# Designing a minibinder for a DUF4369 domain-containing protein

The target is a DUF4369 domain-containing protein from an unclassified Chryseobacterium.

Target sequence: MKKILLSSMLIVSCLAFGQKIKLKDDKVYVDDKECLSYKSKVSVRNSFFTLDGKPVFYIDVIIVDSKLGVDGSYEKVSFADSEEISTTRNEYSRKAIILQLIEMGVIENCKFNPDRIKDYVKRYNQNFEKSIVRHSY

Starting binder: SPPVRAAARVLRRLGRLIAYHARRGFDVRPVRRARRLARIALRAGRLIRALNYAKIVTFVLHRAAPPDVQAILEELARELDQIEDDSD

Predicted structure:
Amino acid sequence: MKKILLSSMLIVSCLAFGQKIKLKDDKVYVDDKECLSYKSKVSVRNSFFTLDGKPVFYIDVIIVDSKLGVDGSYEKVSFADSEEISTTRNEYSRKAIILQLIEMGVIENCKFNPDRIKDYVKRYNQNFEKSIVRHSY
Amino acid sequence: SPPVRAAARVLRRLGRLIAYHARRGFDVRPVRRARRLARIALRAGRLIRALNYAKIVTFVLHRAAPPDVQAILEELARELDQIEDDSD
Repeated sequence: MKKILLSSMLIVSCLAFGQKIKLKDDKVYVDDKECLSYKSKVSVRNSFFTLDGKPVFYIDVIIVDSKLGVDGSYEKVSFADSEEISTTRNEYSRKAIILQLIEMGVIENCKFNPDRIKDYVKRYNQNFEKSIVRHSY
Repeated sequence: SPPVRAAARVLRRLGRLIAYHARRGFDVRPVRRARRLARIALRAGRLIRALNYAKIVTFVLHRAAPPDVQAILEELARELDQIEDDSD
């Protein structure tokens, strides 16, 4: 079991970790190849586009006000051509999310593959928006 | 560590900008809480979580700020993005 887990983690890590993600000058580079462009609105709204300008996905940091000092934020990944969403604990960098999209085949050879979006959501969605639930003061 | 120190510096600057907003009559209680959560996360070694709370503070202040303060907040947002991108 431990050897199988280590092999599985190593394979996943090598695939995801063997690809270098760099965000610079409004571009996403995968292994030094320009793959996507992006816009960041004060860091909380990140919109990602194909190089010819078609929107493909978004990474949003969402704040939920709470009097109780509970986590007041989560991350939301949404898609231009799908109603699927992933809401997770507020702990992933943009590079980490992009690596997850590559791992699941949503981004493959710098092309966006919407047929794989449901697989990504099934693997990574925590339904965190629903578990926080809008709290009235 | 260098990214932790950079994040702490941004959070100190945000504290001063929160005080500026309070003097303008803005209700700063939510952003004070978010900044506190960022500092707690930073002390606990949870850099990305701290950066995300700092981004929330920056965004909320930016909505209520005049253009010259908006420019400062946009610079801080770029610094937060840079710290995040360099840390992964």

All structures and outcomes here are computed predictions, not laboratory measurements.

## R49M, N52M and D85E

In the binder's third helix, R49 forms a salt bridge with target E91, and N52 rests against target N90. In the fourth, D85 pairs with target R94. Are these substitutions predicted to help or harm the complex?

They harm it, so the starting design remains the current lead. E85 finds target L23 and K95, but both methionines largely disengage. This polar patch probably needs charged or hydrogen-bonding partners.

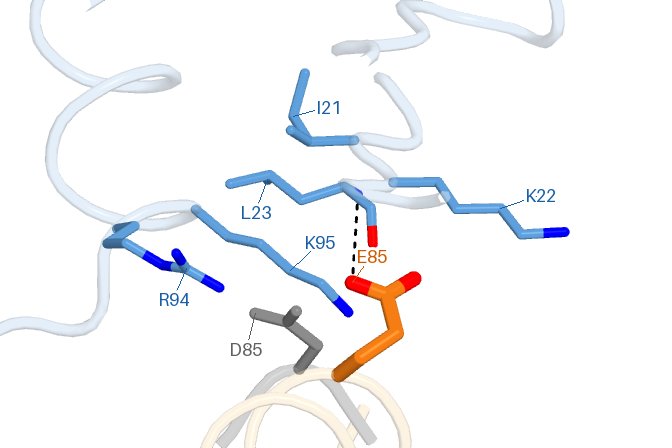
D85E near target L23, R94 and K95, with the old side chain gray, the new one orange and target residues blue. Here and below, any dashes link polar atoms that lie close in one sampled model; the description keeps to bonds found in a majority of the models.

## K55R and T58F

In the third helix, K55 lies against target S43 and T58 grazes target V42. What is the likely effect of enlarging both?

Likely a large loss in binding, and neither is kept. R55 still meets S43 and F58 packs against V42, but binder I56, A77 and D81 lose contacts. The added bulk may disturb how the helices sit.

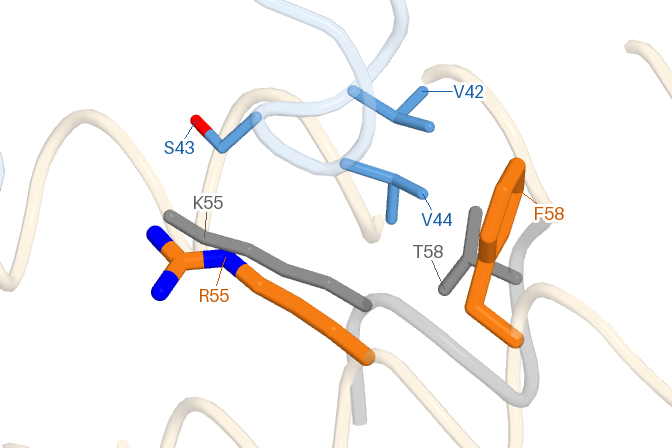
K55R and T58F beside target V42, S43 and V44.

## I56G, F59A and A64G

Along the same helix, I56 touches target V61 and I63, F59 covers target V42 and V44, and A64 has no lasting contact. Suppose all three shrink. Would the predicted binder be poorer?

No, far better, and this becomes the current lead. G56 makes little contact and A59 retains V44, while binder R33 and Y53 gain target S66 and S73. Removing bulk may let the binder settle more closely, though no single substitution can be credited.

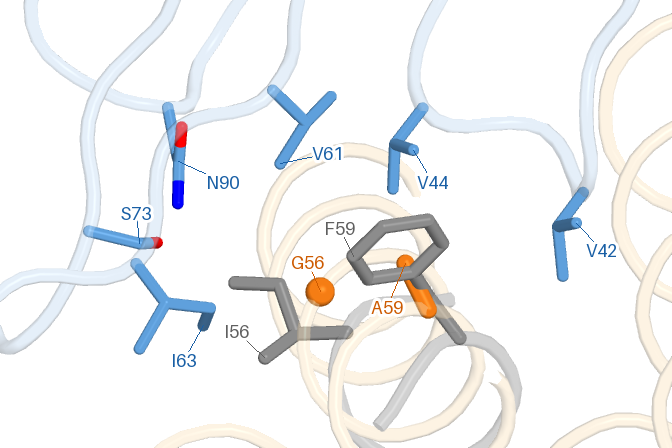
I56G and F59A facing target V42, V44, V61 and I63.

## P30E, R33A, V57W and D81E

In the second helix, P30 and R33 touch target D65 and S66, respectively. V57 brushes target I63, while D81 bonds to target S40, S43 and R94. Which way does predicted binding move?

Downward, so all four are dropped. E81 preserves those bonds and W57 packs against I63 and S66, but E30 makes little contact and A33 disengages. Losing the arginine or crowding the interface with tryptophan could be responsible.

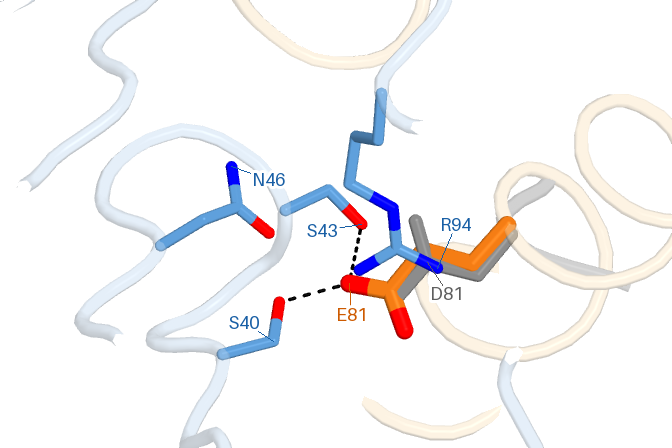
D81E among target S40, S43 and R94.

## P30N and A59W

Binder P30 rests on target D65, and A59 on target V44. Would these replacements strengthen the modelled grip?

No, they weaken it, and the current lead stands. N30 keeps D65, and W59 covers both V42 and V44. As with the original phenylalanine, a large ring here may hold the binder away despite adding contact.

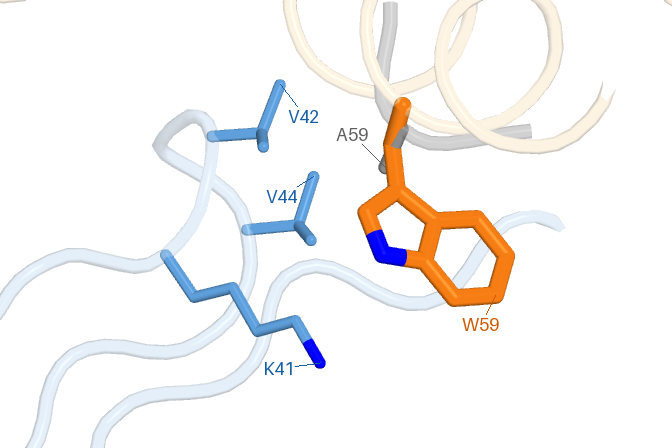
A59W next to target K41, V42 and V44.

## A19R and P30E

A19, in the first helix, has no lasting target contact, while P30 touches target D65. Is this pair helpful or harmful in the prediction?

Helpful, and both join the current lead. R19 makes no steady contact, and E30 sits near the like-charged D65, so the contacts do not explain the gain. P30E also appeared in an earlier losing design, a reminder that a group's outcome need not apply to each member.

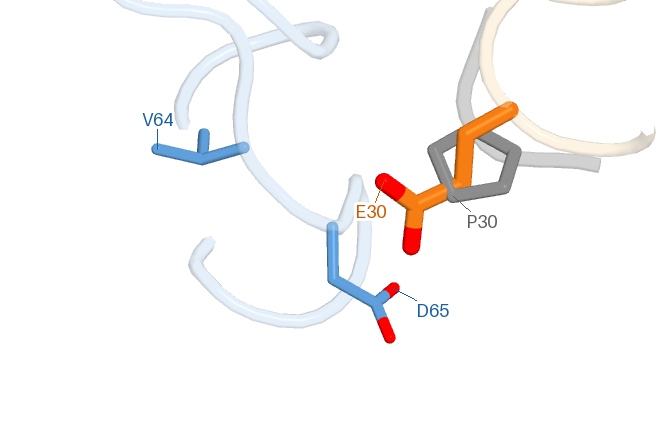
P30E beside target V64 and D65.

## E30L, R33A, R46G and Y53S

Binder E30 lies near target D65, R33 hydrogen-bonds to target S66, and loop residue R46 pairs with target E91. Y53 bonds to the backbone of target D71 and packs against S73. What is the likely effect?

Binding likely falls sharply, so none carries forward. All four positions lose most or all contact, and binder R49 also loses its salt bridge to E91. Leaving that acid without either arginine is a plausible cost.

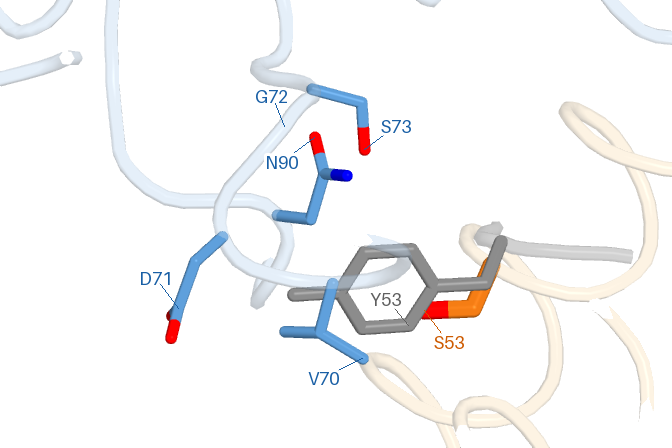
Y53S near target V70, D71 and S73.

## E30D, Y53F, E84D and D85E

Binder E30 neighbors target D65, Y53 bonds to the target's D71 backbone, and E84 and D85 both pair with target R94. Suppose each takes a close chemical relative. Would modelled binding be poorer?

Yes, and the current lead is unchanged. D30 stays by D65, F53 packs without the hydrogen bond, D84 scarcely reaches R94, and E85 turns to target K95. The tyrosine's hydroxyl and the glutamate's reach at 84 may both matter.

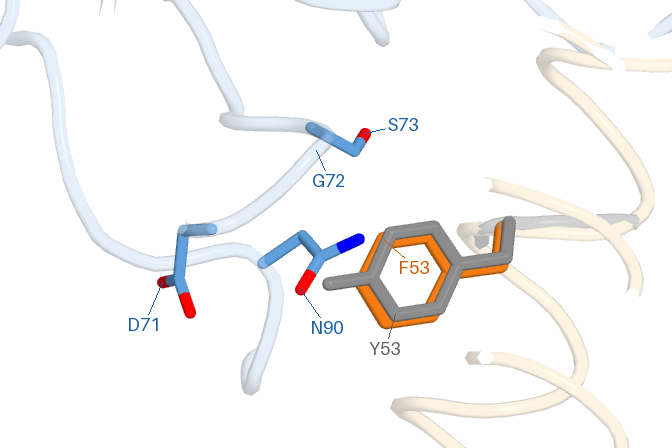
Y53F against target D71, G72, S73 and N90.

## R49Y and D88H

Binder R49 now bridges target D71 and E91 and hydrogen-bonds to N90. At the binder's tail, D88 bonds to target S93 and touches K95. In which direction does computed binding go?

Downward, and both are discarded. Y49 packs against target V70 and N90 and bonds to R89, while H88 only skims K95. A neutral ring probably cannot replace a positive charge between two acids.

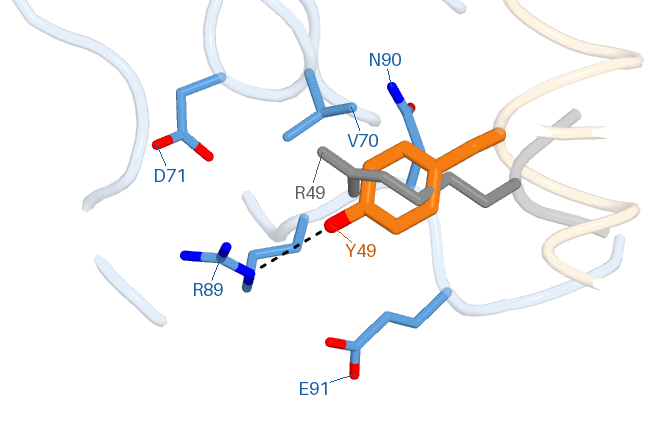
R49Y among target D71, R89, N90 and E91.

## D85Y and D88Y

Binder D85 pairs with target R94, and D88 bonds to target S93. Would two tyrosines tighten the predicted grip?

No, they weaken it greatly and are not kept. The model cannot place this binder reliably, so its new contacts are unknown. Bulky rings may suit this basic patch poorly.

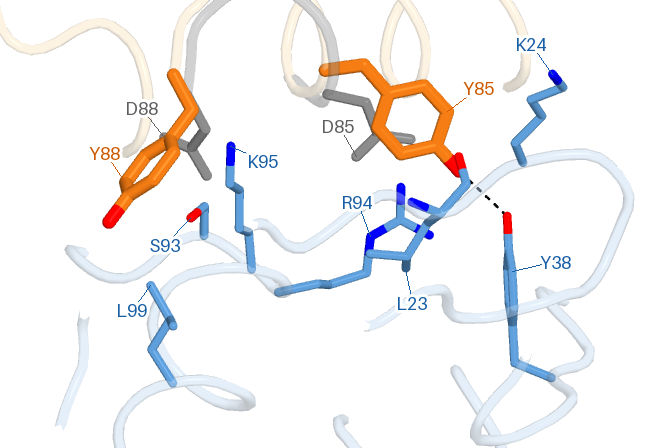
D85Y and D88Y with target S93, R94 and K95.

## Y53D and D81T

Binder Y53 touches target D71 and S73, while D81 hydrogen-bonds to target S40 and S43 and pairs with R94. Does the prediction find these substitutions helpful or harmful?

Harmful, so the current lead holds. D53 bonds to S73 but brings an acid toward the acidic D71 region. T81 still touches S43 and R94 but loses the serine hydrogen bonds and the salt bridge. Either change could contribute.

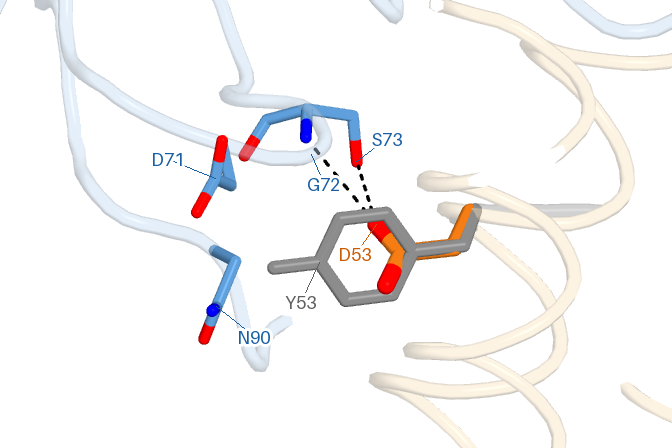
Y53D near target D71, G72 and S73.

## A77Q and E84V

In the fourth helix, A77 sits against target V42 and bonds through the backbone to S43. E84 rests on target S93 and forms a salt bridge with R94. What effect is likely?

A large predicted loss, and neither is retained. Q77 touches V42 and S43 without the backbone bond, and V84 only grazes S93. Together with E84D, this suggests that R94 needs a long acidic partner at 84.

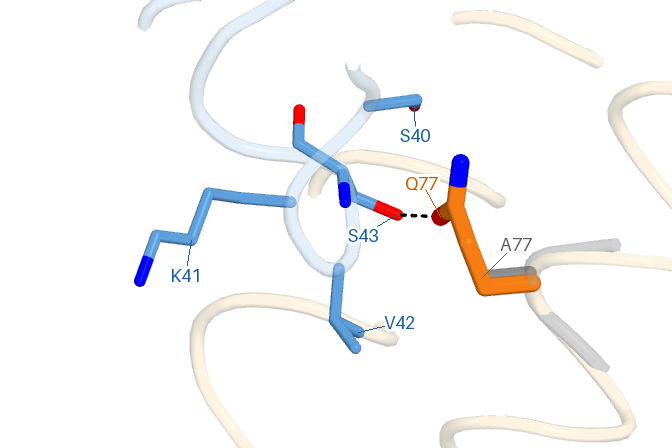
A77Q beside target V42 and S43.

## I48H, A59D and D85N

Binder I48 lies along target E91, Y92 and S93, A59 touches target V44, and D85 pairs with target R94. Suppose all three are replaced. Would the binder be poorer in the model?

Yes, much poorer, so the current lead stays. H48 touches only S93, and N85 bonds to the target backbone at L23 and K95. D59 gains a salt bridge to target R45, but placing a charge against V42 and V44 may cost more than that returns.

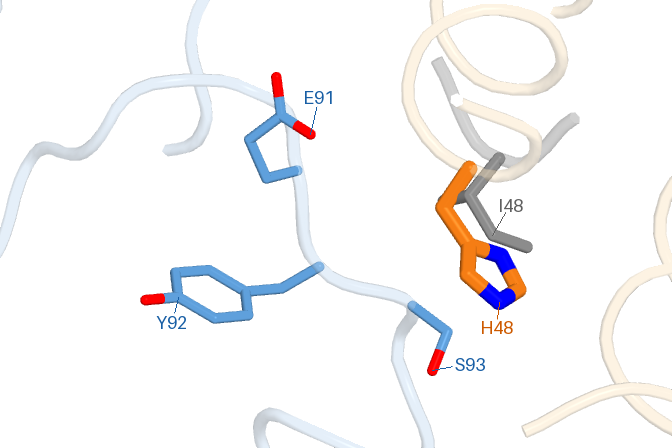
I48H alongside target E91, Y92 and S93.

## R49H, R78Y and D85Q

Binder R49 links target D71 and E91, R78 brushes target S43, and D85 pairs with target R94. Where does predicted binding move?

Steeply downward, and all three are left behind. H49 keeps only target N90, Y78 has no lasting contact, and Q85 reaches the target backbone at I21, L23 and K95. Binder R46 loses E91 too, again suggesting that the arginine salt bridges matter.

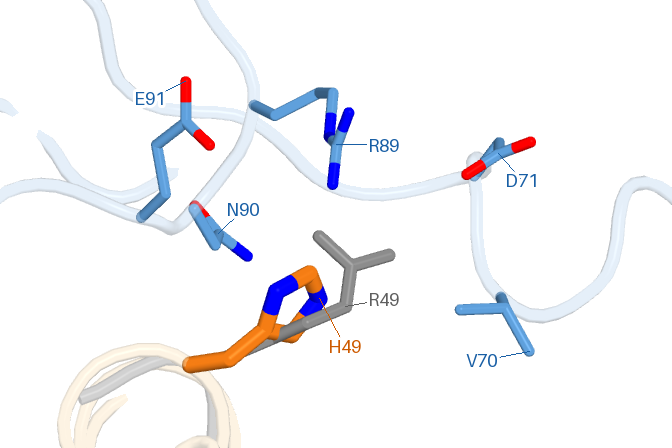
R49H among target D71, N90 and E91.

## L37R, I48F, D81N and D85S

In the second helix, L37 grazes target D71, while I48 spans target E91 to S93. D81 bonds to target S40 and S43, and both D81 and D85 pair with target R94. Would these substitutions strengthen the computed grip?

Yes, and this becomes the current lead. R37 packs against D71, F48 rests on S93, N81 keeps the S40 bond, and S85 makes little contact. Binder R33 gains a salt bridge to target D65, and N52 bonds to target E75.

A less negative binder may suit these target acids, although no substitution is isolated. With E84 still paired to R94, the salt bridges from 81 and 85 appear dispensable.

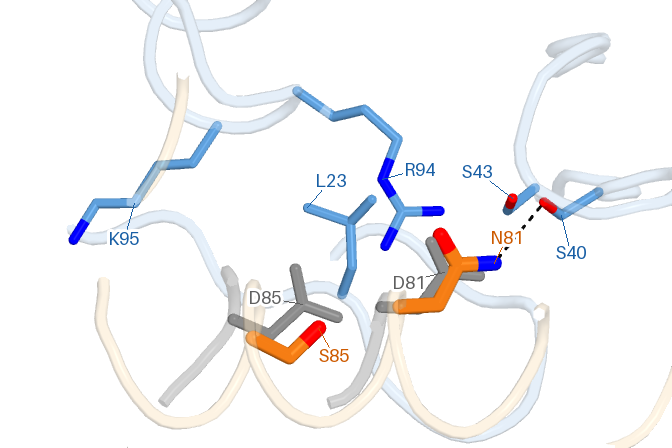
D81N and D85S near target S40, S43 and R94.

## R49T, N52H, N81Y and S85F

Binder R49 bridges target D71 and E91, and N52 bonds to target E75 and the backbone of N90 and Y92. N81 bonds to target S40, while S85 skims target L23 and R94. Is this set expected to help or harm?

It is very harmful in the prediction and is not adopted. No reliable bound arrangement emerges. Disrupting the central polar network while adding rings near R94 is a plausible cause.

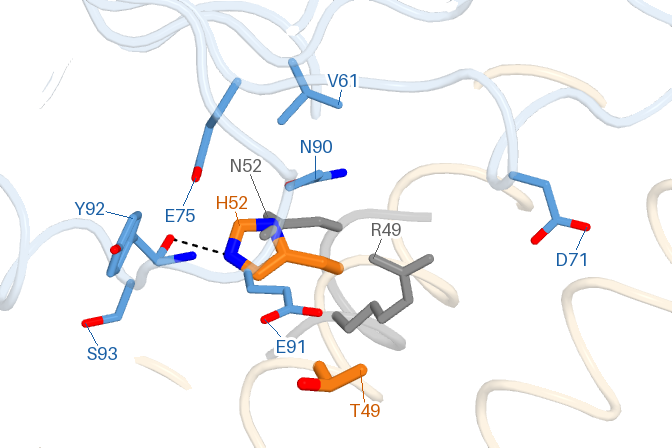
R49T and N52H with target D71, E75, N90 and E91.

## What the target wants from a binder

The best design carries A19R, P30E, L37R, I48F, I56G, F59A, A64G, D81N and D85S. It is predicted to bind far better than the start, with a confidently modelled interface.

Final binder: SPPVRAAARVLRRLGRLIRYHARRGFDVREVRRARRRARIALRAGRLFRALNYAKGVTAVLHRGAPPDVQAILEELARELNQIESDSD

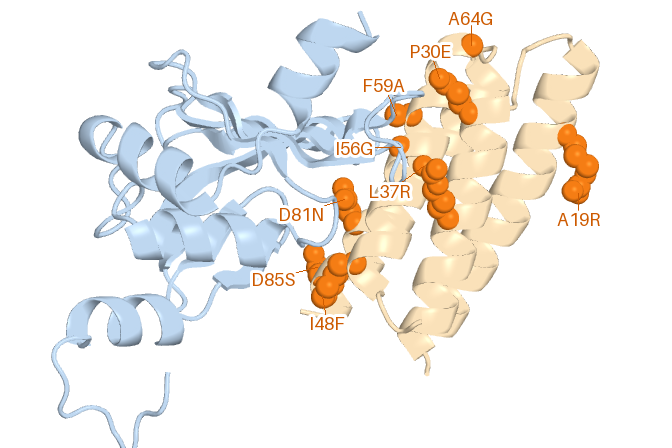
The final complex, with the target pale blue, the binder pale orange and side chains that differ from the start shown as orange spheres.

Because substitutions came in groups, preferences at single positions are inferences. The predictions favor arginines facing the target's acids: binder R49 between D71 and E91, R46 at E91, R33 at D65 and R37 near D71. Beside them, they favor a hydrogen-bonding asparagine at 52, serving target E75, N90 and Y92, and a tyrosine at 53 against target D71 and S73.

Toward the binder's tail, they favor a long acid at 84 for target R94 and an aspartate at 88 for target S93 and K95. Compact, neutral polar residues can serve at 81 and 85, with N81 preserving the bond to target S40. Facing the target's hydrophobic V42, V44, V61 and I63, they favor small residues at binder positions 56, 59 and 77.

The predictions argue against replacing R49, shortening E84, adding bulk at 57 to 59, placing an acid at 53 or 59, or putting aromatic rings at 81, 85 and 88. Extra contact alone does not ensure better predicted binding.